Researcher: The target is an N-acetyltransferase from Micromonosporaceae.

Target sequence: MHRHEEGFELDSDLSRLDLDLVERWLAVESYWAFGRPRAQIERSLANSTVYGLYNDLGFQVGLFRVVTDRATFAWLCDVFIAHDYRGRGLAQWALAQIREDLYELGVYRIILVTQDAHGVYAKAGFTPLTEPEKMMILTTPRIRPPA

Starting minibinder sequence: PSEEEIREVLEAGYEYLLEVKREAEGLSPEERVKKYIEGFVEARGNLEWARDNGSDVREYVERYARLAEEYPELKEVVERAFEPVLR

Predicted starting complex, target first:
């Protein structure tokens, strides 16, 4: 757990997460996870290293999900901060703590995808890939035609 | 994948949404919205697959969206579900 000078806490204890709030943020409010089923959300949280950001009254005001083997790789996703808490440097502070936690495990590379938050992540130290062609994707249709 | 394989995948998404529409008949407006959100998110995966394989999916996005056009409460749902595919 990490403590901010203004009383915020960043904590990877899954039991502290407000699952109804997380579902609303991801499935209803976010553009990238709109419509994501509750069961899928819960499974993703259970199989990731997930940080809640909590205010000085203990209410959850942020979410950061890290898909990682805690050894070789990290993918940052499902980053959400409650609107009233944006623009205060909290994302940059939280990402710095997450970066240090991963570094202590030997994970020194974090990858993410963003549509419109490049400036936020640049301030946290992320840069565009210098060789994007090294990334490859394999896709499967979500609904397969009959055989 | 060939153009025909892409078309077959896009048609499968359309047929899936026809089934969603049939199952949503008789639901309350609130239940119908939830059913269509789940259905559109699922069918969007086929649009994304086709786009990732080089297809211009705009015609199919419109075709999928028309399956919900009779329900005014679904207008925002359709726009939110498919906007990321179109960019």

Modeller: All the structures and binding outcomes here are computed predictions, not measurements.

Researcher: Does mutating the binder's arginine 87 to lysine weaken binding?

Modeller: No, predicted binding looks unaffected. Arg87, at the binder's tail, hydrogen bonds to the target's Gln115, while lysine only rests against it, so that bond seems to matter little. The starting design remains the template, the best design so far, on which each variant is built.

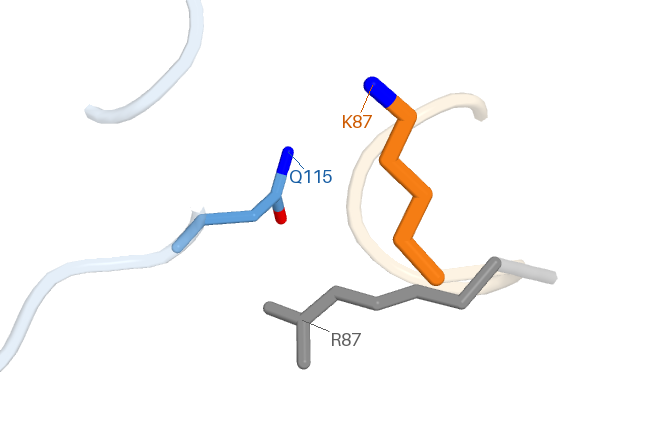
Arginine 87 to lysine beside Gln115, with the old side chain in gray, the new one in orange and target residues in blue. Dashes in these pictures mark polar contacts in a single prediction; the text follows the consensus of the predictions, so the two can differ.

Researcher: What is the expected effect of valine 41 to tryptophan together with tryptophan 49 to aspartate?

Modeller: They are expected to enhance binding. Both lie in the binder's second helix. Val41 touches only the target's Gly35, whereas the broad tryptophan ring covers the loop from Ala33 to Pro37 and reaches Arg142, with which it also makes a backbone hydrogen bond. Asp49 keeps the old tryptophan's hydrogen bond to the target's Thr139 and its contact with Pro141, but stops packing on Thr139 and Thr140. The salt bridge to Arg142 passes from the binder's Glu42 to Glu48. The wider coverage at 41 may explain the gain, though the mutations aren't separated. Both enter the template.

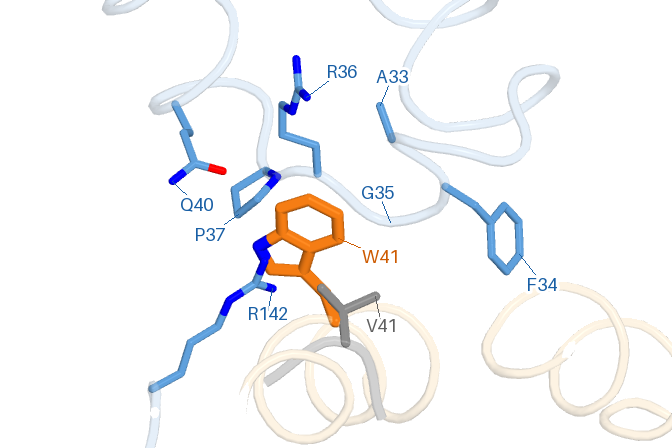
Valine 41 to tryptophan, with the target's Ala33 to Pro37, Gln40 and Arg142.

Researcher: If tyrosine 16 were changed to glutamine, would binding suffer?

Modeller: Yes, it is predicted to suffer badly. Tyr16, in the binder's first helix, lies against the target's Ile143. Glutamine still reaches it, but a flexible polar side chain is probably a poorer partner for isoleucine than an aromatic ring. The binder's Asn46 also loses its packing on Ile143, and Trp41 lets go of Arg142. The template keeps Tyr16.

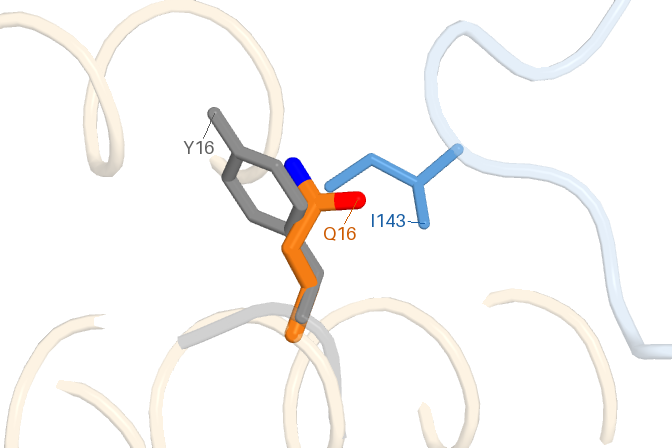
Tyrosine 16 to glutamine, next to the target's Ile143.

Researcher: Sort glycine 13 to serine plus alanine 81 to lysine: stronger binder, weaker binder, or no change?

Modeller: A much weaker binder, by prediction. In the template, Gly13 in the first helix grazes the target's Ile143, and Ala81 in the fourth sits against its Phe34. The variant has no reliably placed complex, so I can't describe new contacts. Larger side chains may crowd these spots, but either mutation could be responsible, and neither is kept.

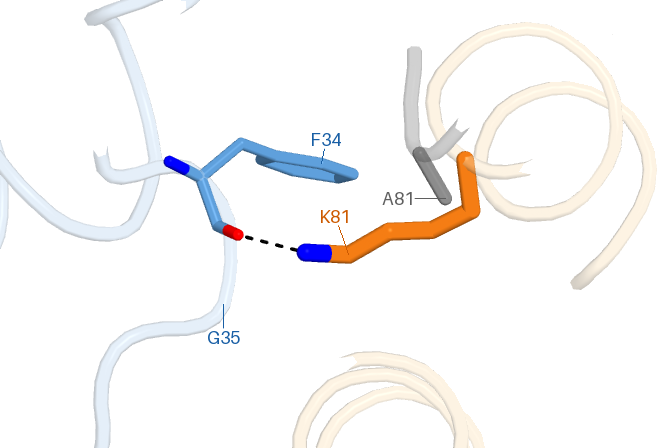
Alanine 81 to lysine, with the target's Phe34 and Gly35.

Researcher: Assess whether isoleucine 37 to serine, with asparagine 46 to glutamate, damages binding.

Modeller: It does; predicted binding suffers. Ser37, in the binder's second helix, still touches the target's Phe34, but offers less nonpolar surface than isoleucine. Glu46 preserves asparagine's hydrogen bonds to the backbone of the target's Arg142 and Ile143 and adds a salt bridge to Arg142, though it stops packing on Ile143. The binder's Trp41 loses both Phe34 and Arg142. The new charge pair doesn't appear to cover these losses, and the blame can't be divided. The template stands.

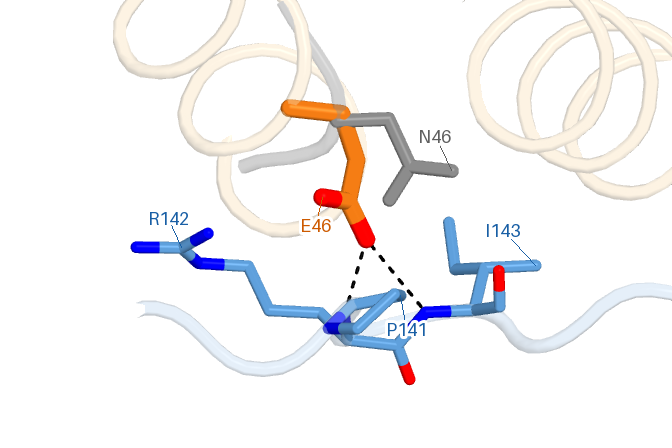
Asparagine 46 to glutamate, with the target's Pro141, Arg142 and Ile143.

Researcher: Does arginine 80 to aspartate weaken binding?

Modeller: Yes, sharply, in the prediction. From the binder's fourth helix, Arg80 hydrogen bonds to the backbone of the target's Val28 and Glu29 and lies against Phe34. Aspartate retains only the Phe34 contact. It is short and cannot donate hydrogen bonds to backbone carbonyls, which probably accounts for much of the loss. Arg80 stays.

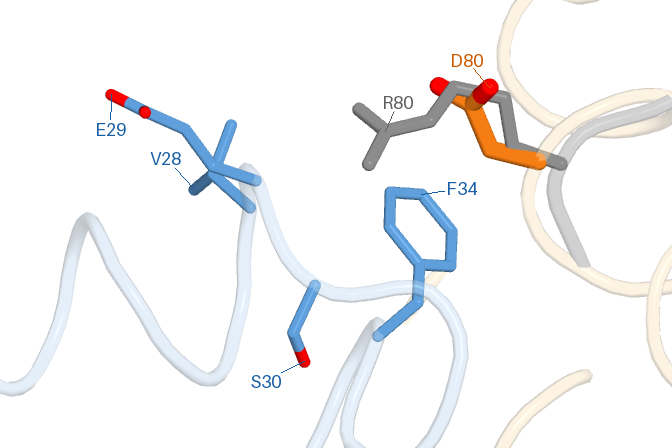
Arginine 80 to aspartate, with the target's Val28, Glu29, Ser30 and Phe34.

Researcher: Briefly, what should I expect from aspartate 49 to phenylalanine?

Modeller: Expect enhanced binding. Phenylalanine gives up aspartate's hydrogen bond to the target's Thr139, but lies across Thr139, Thr140 and Pro141, as the original tryptophan did. One helical turn along, the binder's Asp52 now bonds to Thr139 and touches Ile137. A ring seems to suit this threonine and proline surface better than a small charged group. Phe49 joins the template.

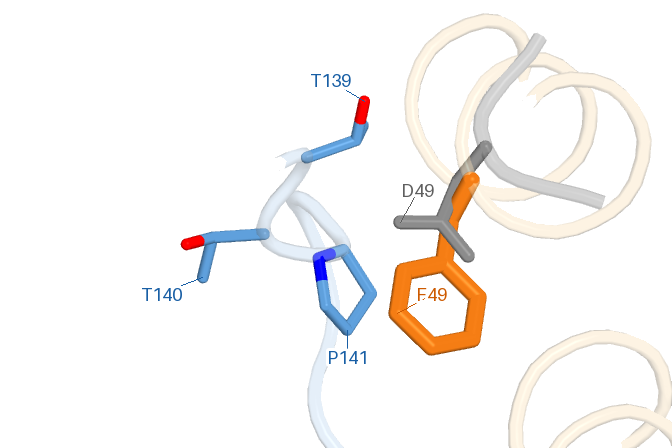
Aspartate 49 to phenylalanine, against the target's Thr139, Thr140 and Pro141.

Researcher: Would binding suffer if glutamate 83 became tyrosine?

Modeller: Yes, the predicted loss is large. Neither side chain at this fourth-helix position makes lasting contact with the target. Elsewhere, the binder's Arg44 loses a hydrogen bond to the backbone of the target's Trp32, and Asn46 comes off Pro141, while other contacts form. These shifts don't readily explain so large a drop. The template retains Glu83.

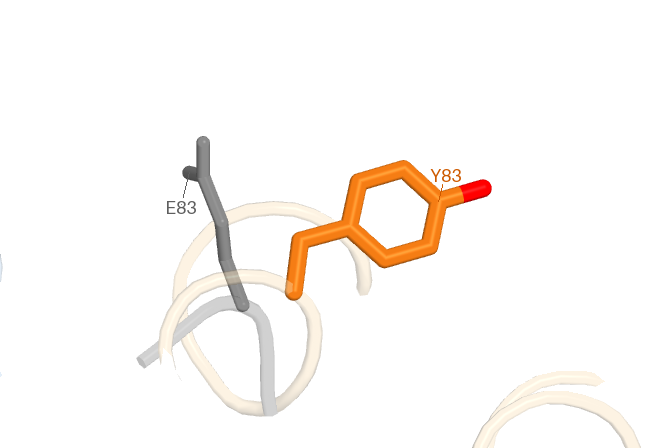
Glutamate 83 to tyrosine, with no target residue near enough to be drawn.

Researcher: Where does glutamate 83 to tyrosine fall when paired with proline 84 to tyrosine: stronger, weaker, or unchanged?

Modeller: Far weaker than the template, as modelled. Tyr83 again finds no stable partner, and Tyr84 touches the target's Tyr31 just as proline does. The binder's Asp52 loses its hold on the target's Ile137 and Thr139. Since Tyr83 alone is already so costly, this says little about Tyr84. The pair is dropped.

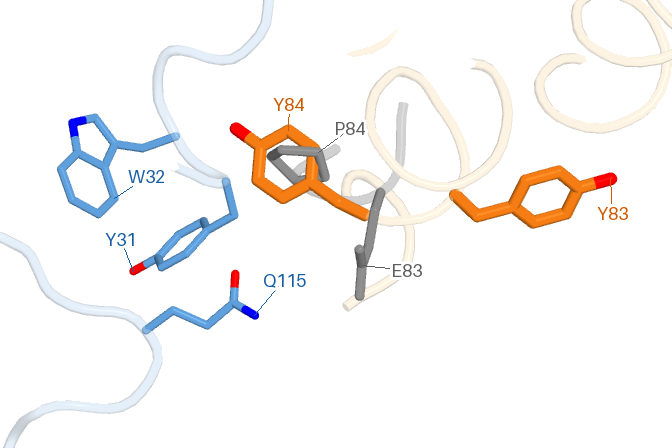
Proline 84 to tyrosine and glutamate 83 to tyrosine, with the target's Tyr31, Trp32 and Gln115.

Researcher: Assess whether tryptophan 41 to serine plus arginine 80 to methionine harms binding.

Modeller: It does; computed binding declines. Serine shrinks the binder's broad contact with the target's Ala33 to Pro37 loop and Arg142 down to Gly35 alone. Methionine stays against the target's Phe34 but cannot make arginine's hydrogen bonds, which in this template go to the backbone of Val28 and Ser30. Either loss could contribute, and the template is unchanged.

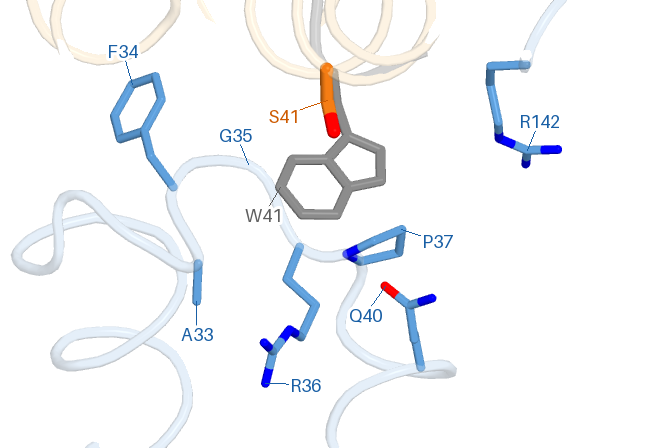
Tryptophan 41 to serine, with the target's Ala33 to Pro37, Gln40 and Arg142.

Researcher: Does arginine 80 to tyrosine weaken binding?

Modeller: Yes, it is predicted to. Like aspartate and methionine, tyrosine touches the target's Phe34 without bonding to the backbone around Val28 and Ser30. That shared pattern suggests arginine's value lies in its long reach and hydrogen-bond donors, which packing alone doesn't replace. Arg80 remains.

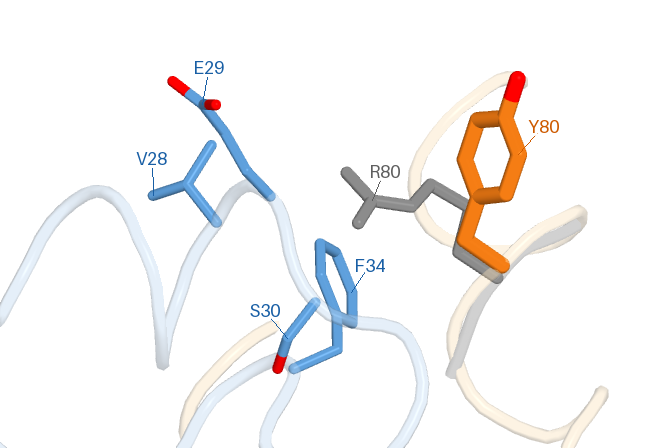
Arginine 80 to tyrosine, near the target's Val28, Glu29, Ser30 and Phe34.

Researcher: What is the expected effect of glutamate 48 to aspartate?

Modeller: Essentially no effect is expected. The shorter side chain, on the binder's second helix, loses the salt bridge to the target's Arg142 and only brushes Thr139. Trp41 also loses Arg142, but the binder's Glu42 takes over the salt bridge, which may compensate. With nothing gained, the template keeps Glu48.

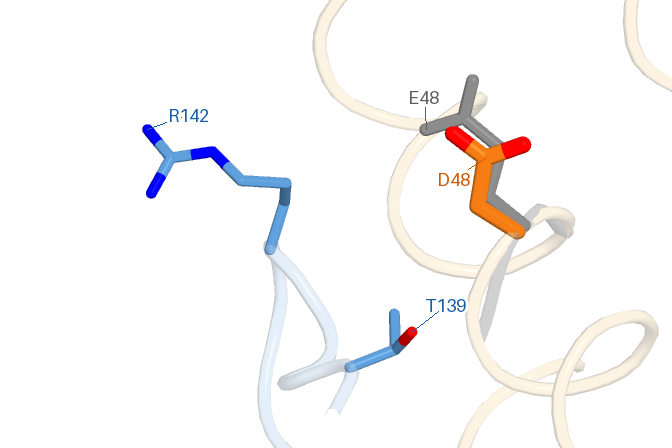
Glutamate 48 to aspartate, with the target's Thr139 and Arg142.

Researcher: If aspartate 52 were mutated to serine, would binding suffer?

Modeller: Yes, the prediction is that it would. The binder's Asp52 touches the target's Ile137 and hydrogen bonds to Thr139. Serine still meets Thr139, but loses the bond and the Ile137 contact. It is probably too short to stand in for a carboxylate accepting a bond from threonine. Asp52 is retained.

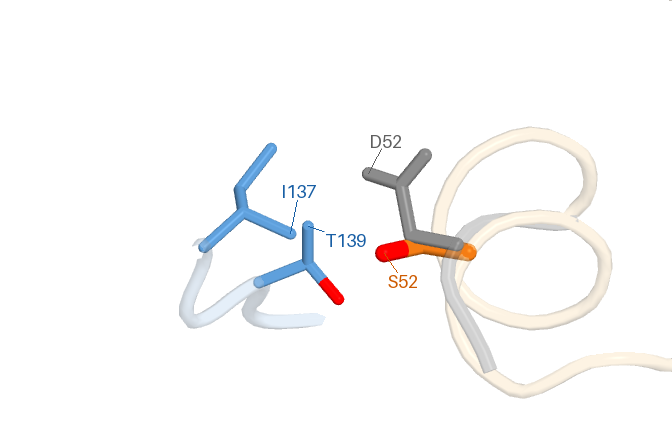
Aspartate 52 to serine, with the target's Ile137 and Thr139.

Researcher: Classify arginine 87 to tyrosine as stronger, weaker, or no change.

Modeller: No real change is predicted. In this template Arg87 rests on the target's Gln115, and tyrosine scarcely reaches it. Together with the lysine variant, that suggests the binder's last residue contributes little. The template stays as it is.

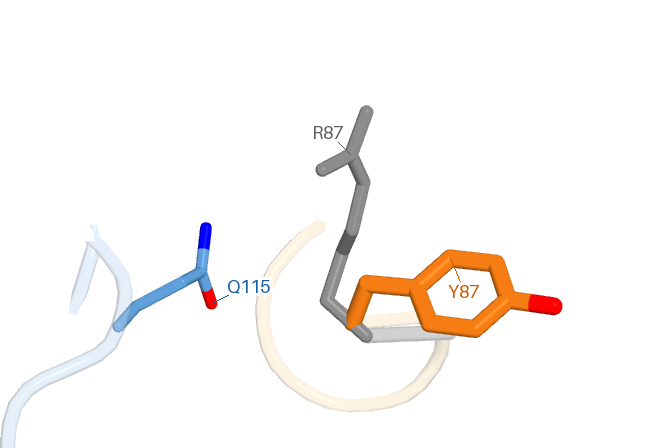
Arginine 87 to tyrosine, near the target's Gln115.

Researcher: Assess whether glutamate 42 to arginine damages binding.

Modeller: It doesn't; modelled binding is stable. The binder's Glu42 only skims the target's Arg142 and Ile143, so reversing its charge breaks no salt bridge. Arginine settles against Ile143, while the binder's Trp41 trades the target's Ala33 and Phe34 for Gln40. Gains and losses may cancel, and the mutation isn't carried forward.

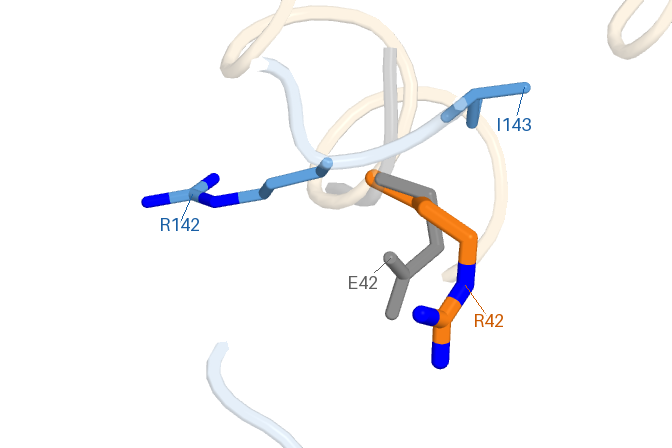
Glutamate 42 to arginine, with the target's Arg142 and Ile143.

Researcher: Does asparagine 46 to aspartate weaken binding?

Modeller: Yes, according to the prediction. Aspartate keeps the contact and backbone hydrogen bond with the target's Ile143, but loses the bond to Arg142 and the packing on Pro141. Asparagine's amide can both donate and accept hydrogen bonds, while a carboxylate only accepts. The earlier Glu46 variant also fares worse, despite keeping the backbone bonds and alongside another mutation, so a negative charge may sit poorly here. Asn46 stays.

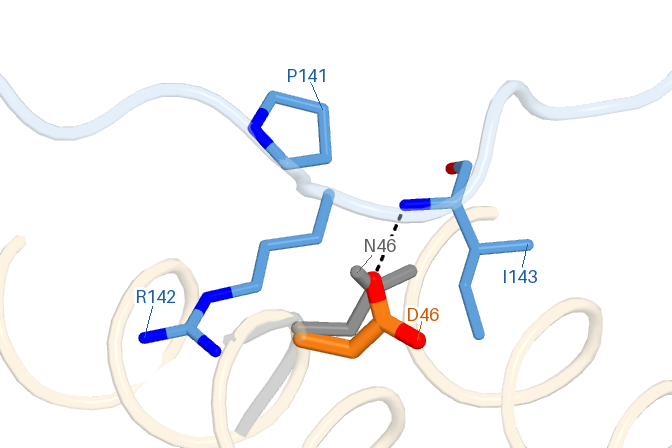
Asparagine 46 to aspartate, with the target's Pro141, Arg142 and Ile143.

Researcher: What effect should glutamate 8 to aspartate have?

Modeller: It is expected to have little or none. Both side chains, in the binder's first helix, lie against the target's Pro145, so the extra length of glutamate seems unnecessary. The template keeps Glu8.

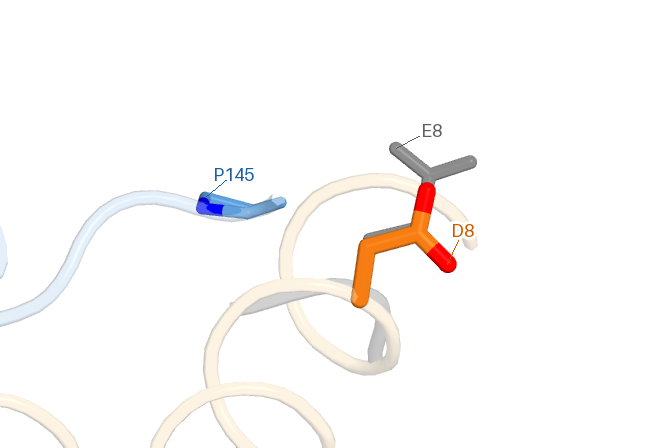
Glutamate 8 to aspartate, beside the target's Pro145.

Researcher: If arginine 22 became lysine and proline 84 became tyrosine, would binding suffer?

Modeller: No, predicted binding actually improves. Position 22, in the binder's first helix, has no persistent target contact either way. Tyr84 extends proline's contact with the target's Tyr31 to Trp32, bringing a ring against an aromatic patch. The binder's Glu83 and Arg87 also settle on Tyr31, though Val77 leaves the target's Phe34. Tyr84 is the likelier cause, now with Glu83 beside it in place of tyrosine, but no variant isolates it. Both mutations enter the template.

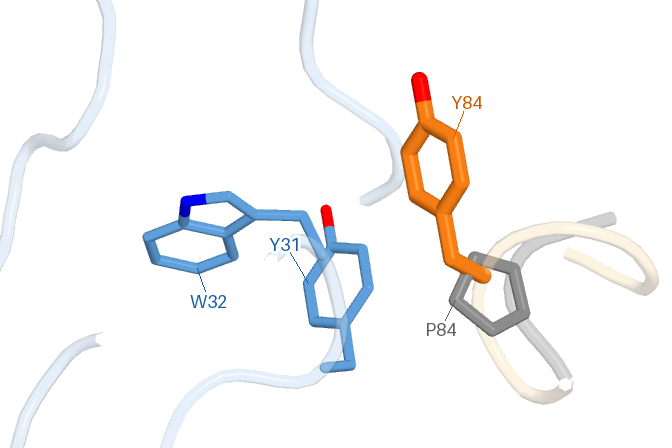
Proline 84 to tyrosine, with the target's Tyr31 and Trp32.

Researcher: Which design is best overall?

Modeller: That last variant, which carries Lys22, Trp41, Phe49 and Tyr84. It is predicted to bind far better than the starting design, with a confidently modelled interface.

Final sequence: PSEEEIREVLEAGYEYLLEVKKEAEGLSPEERVKKYIEGFWEARGNLEFARDNGSDVREYVERYARLAEEYPELKEVVERAFEYVLR

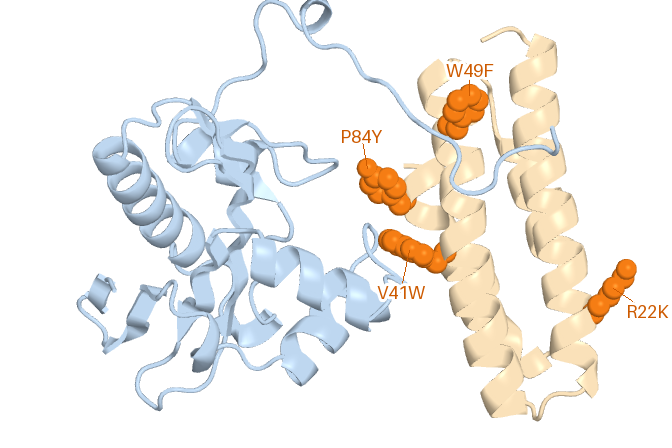
The whole final complex, with the target in pale blue, the binder in pale orange and side chains that differ from the start as orange spheres.

Researcher: What does this target want from a binder?

Modeller: The predictions favor aromatic side chains over two stretches of target loop, held by well-placed hydrogen bonds. On the stretch from Val28 to Pro37, they favor the binder's Trp41 covering Ala33 to Pro37, Arg80 bonding to the backbone, and probably Tyr84 against Tyr31 and Trp32. On the target's stretch from Ile137 to Pro145, they favor the binder's Phe49 over Thr139 to Pro141, Tyr16 against Ile143, neutral Asn46 along the backbone, and Asp52 bonding to Thr139.

Binder positions 8, 42, 48 and 87 tolerate the substitutions tried, and a salt bridge to the target's Arg142 is no guarantee of a predicted gain. The predictions argue against replacing Arg80, putting an acid at 46, shortening Asp52, swapping the rings at 16 or 49 for polar groups, placing tyrosine at 83, or enlarging Gly13 and Ala81 together.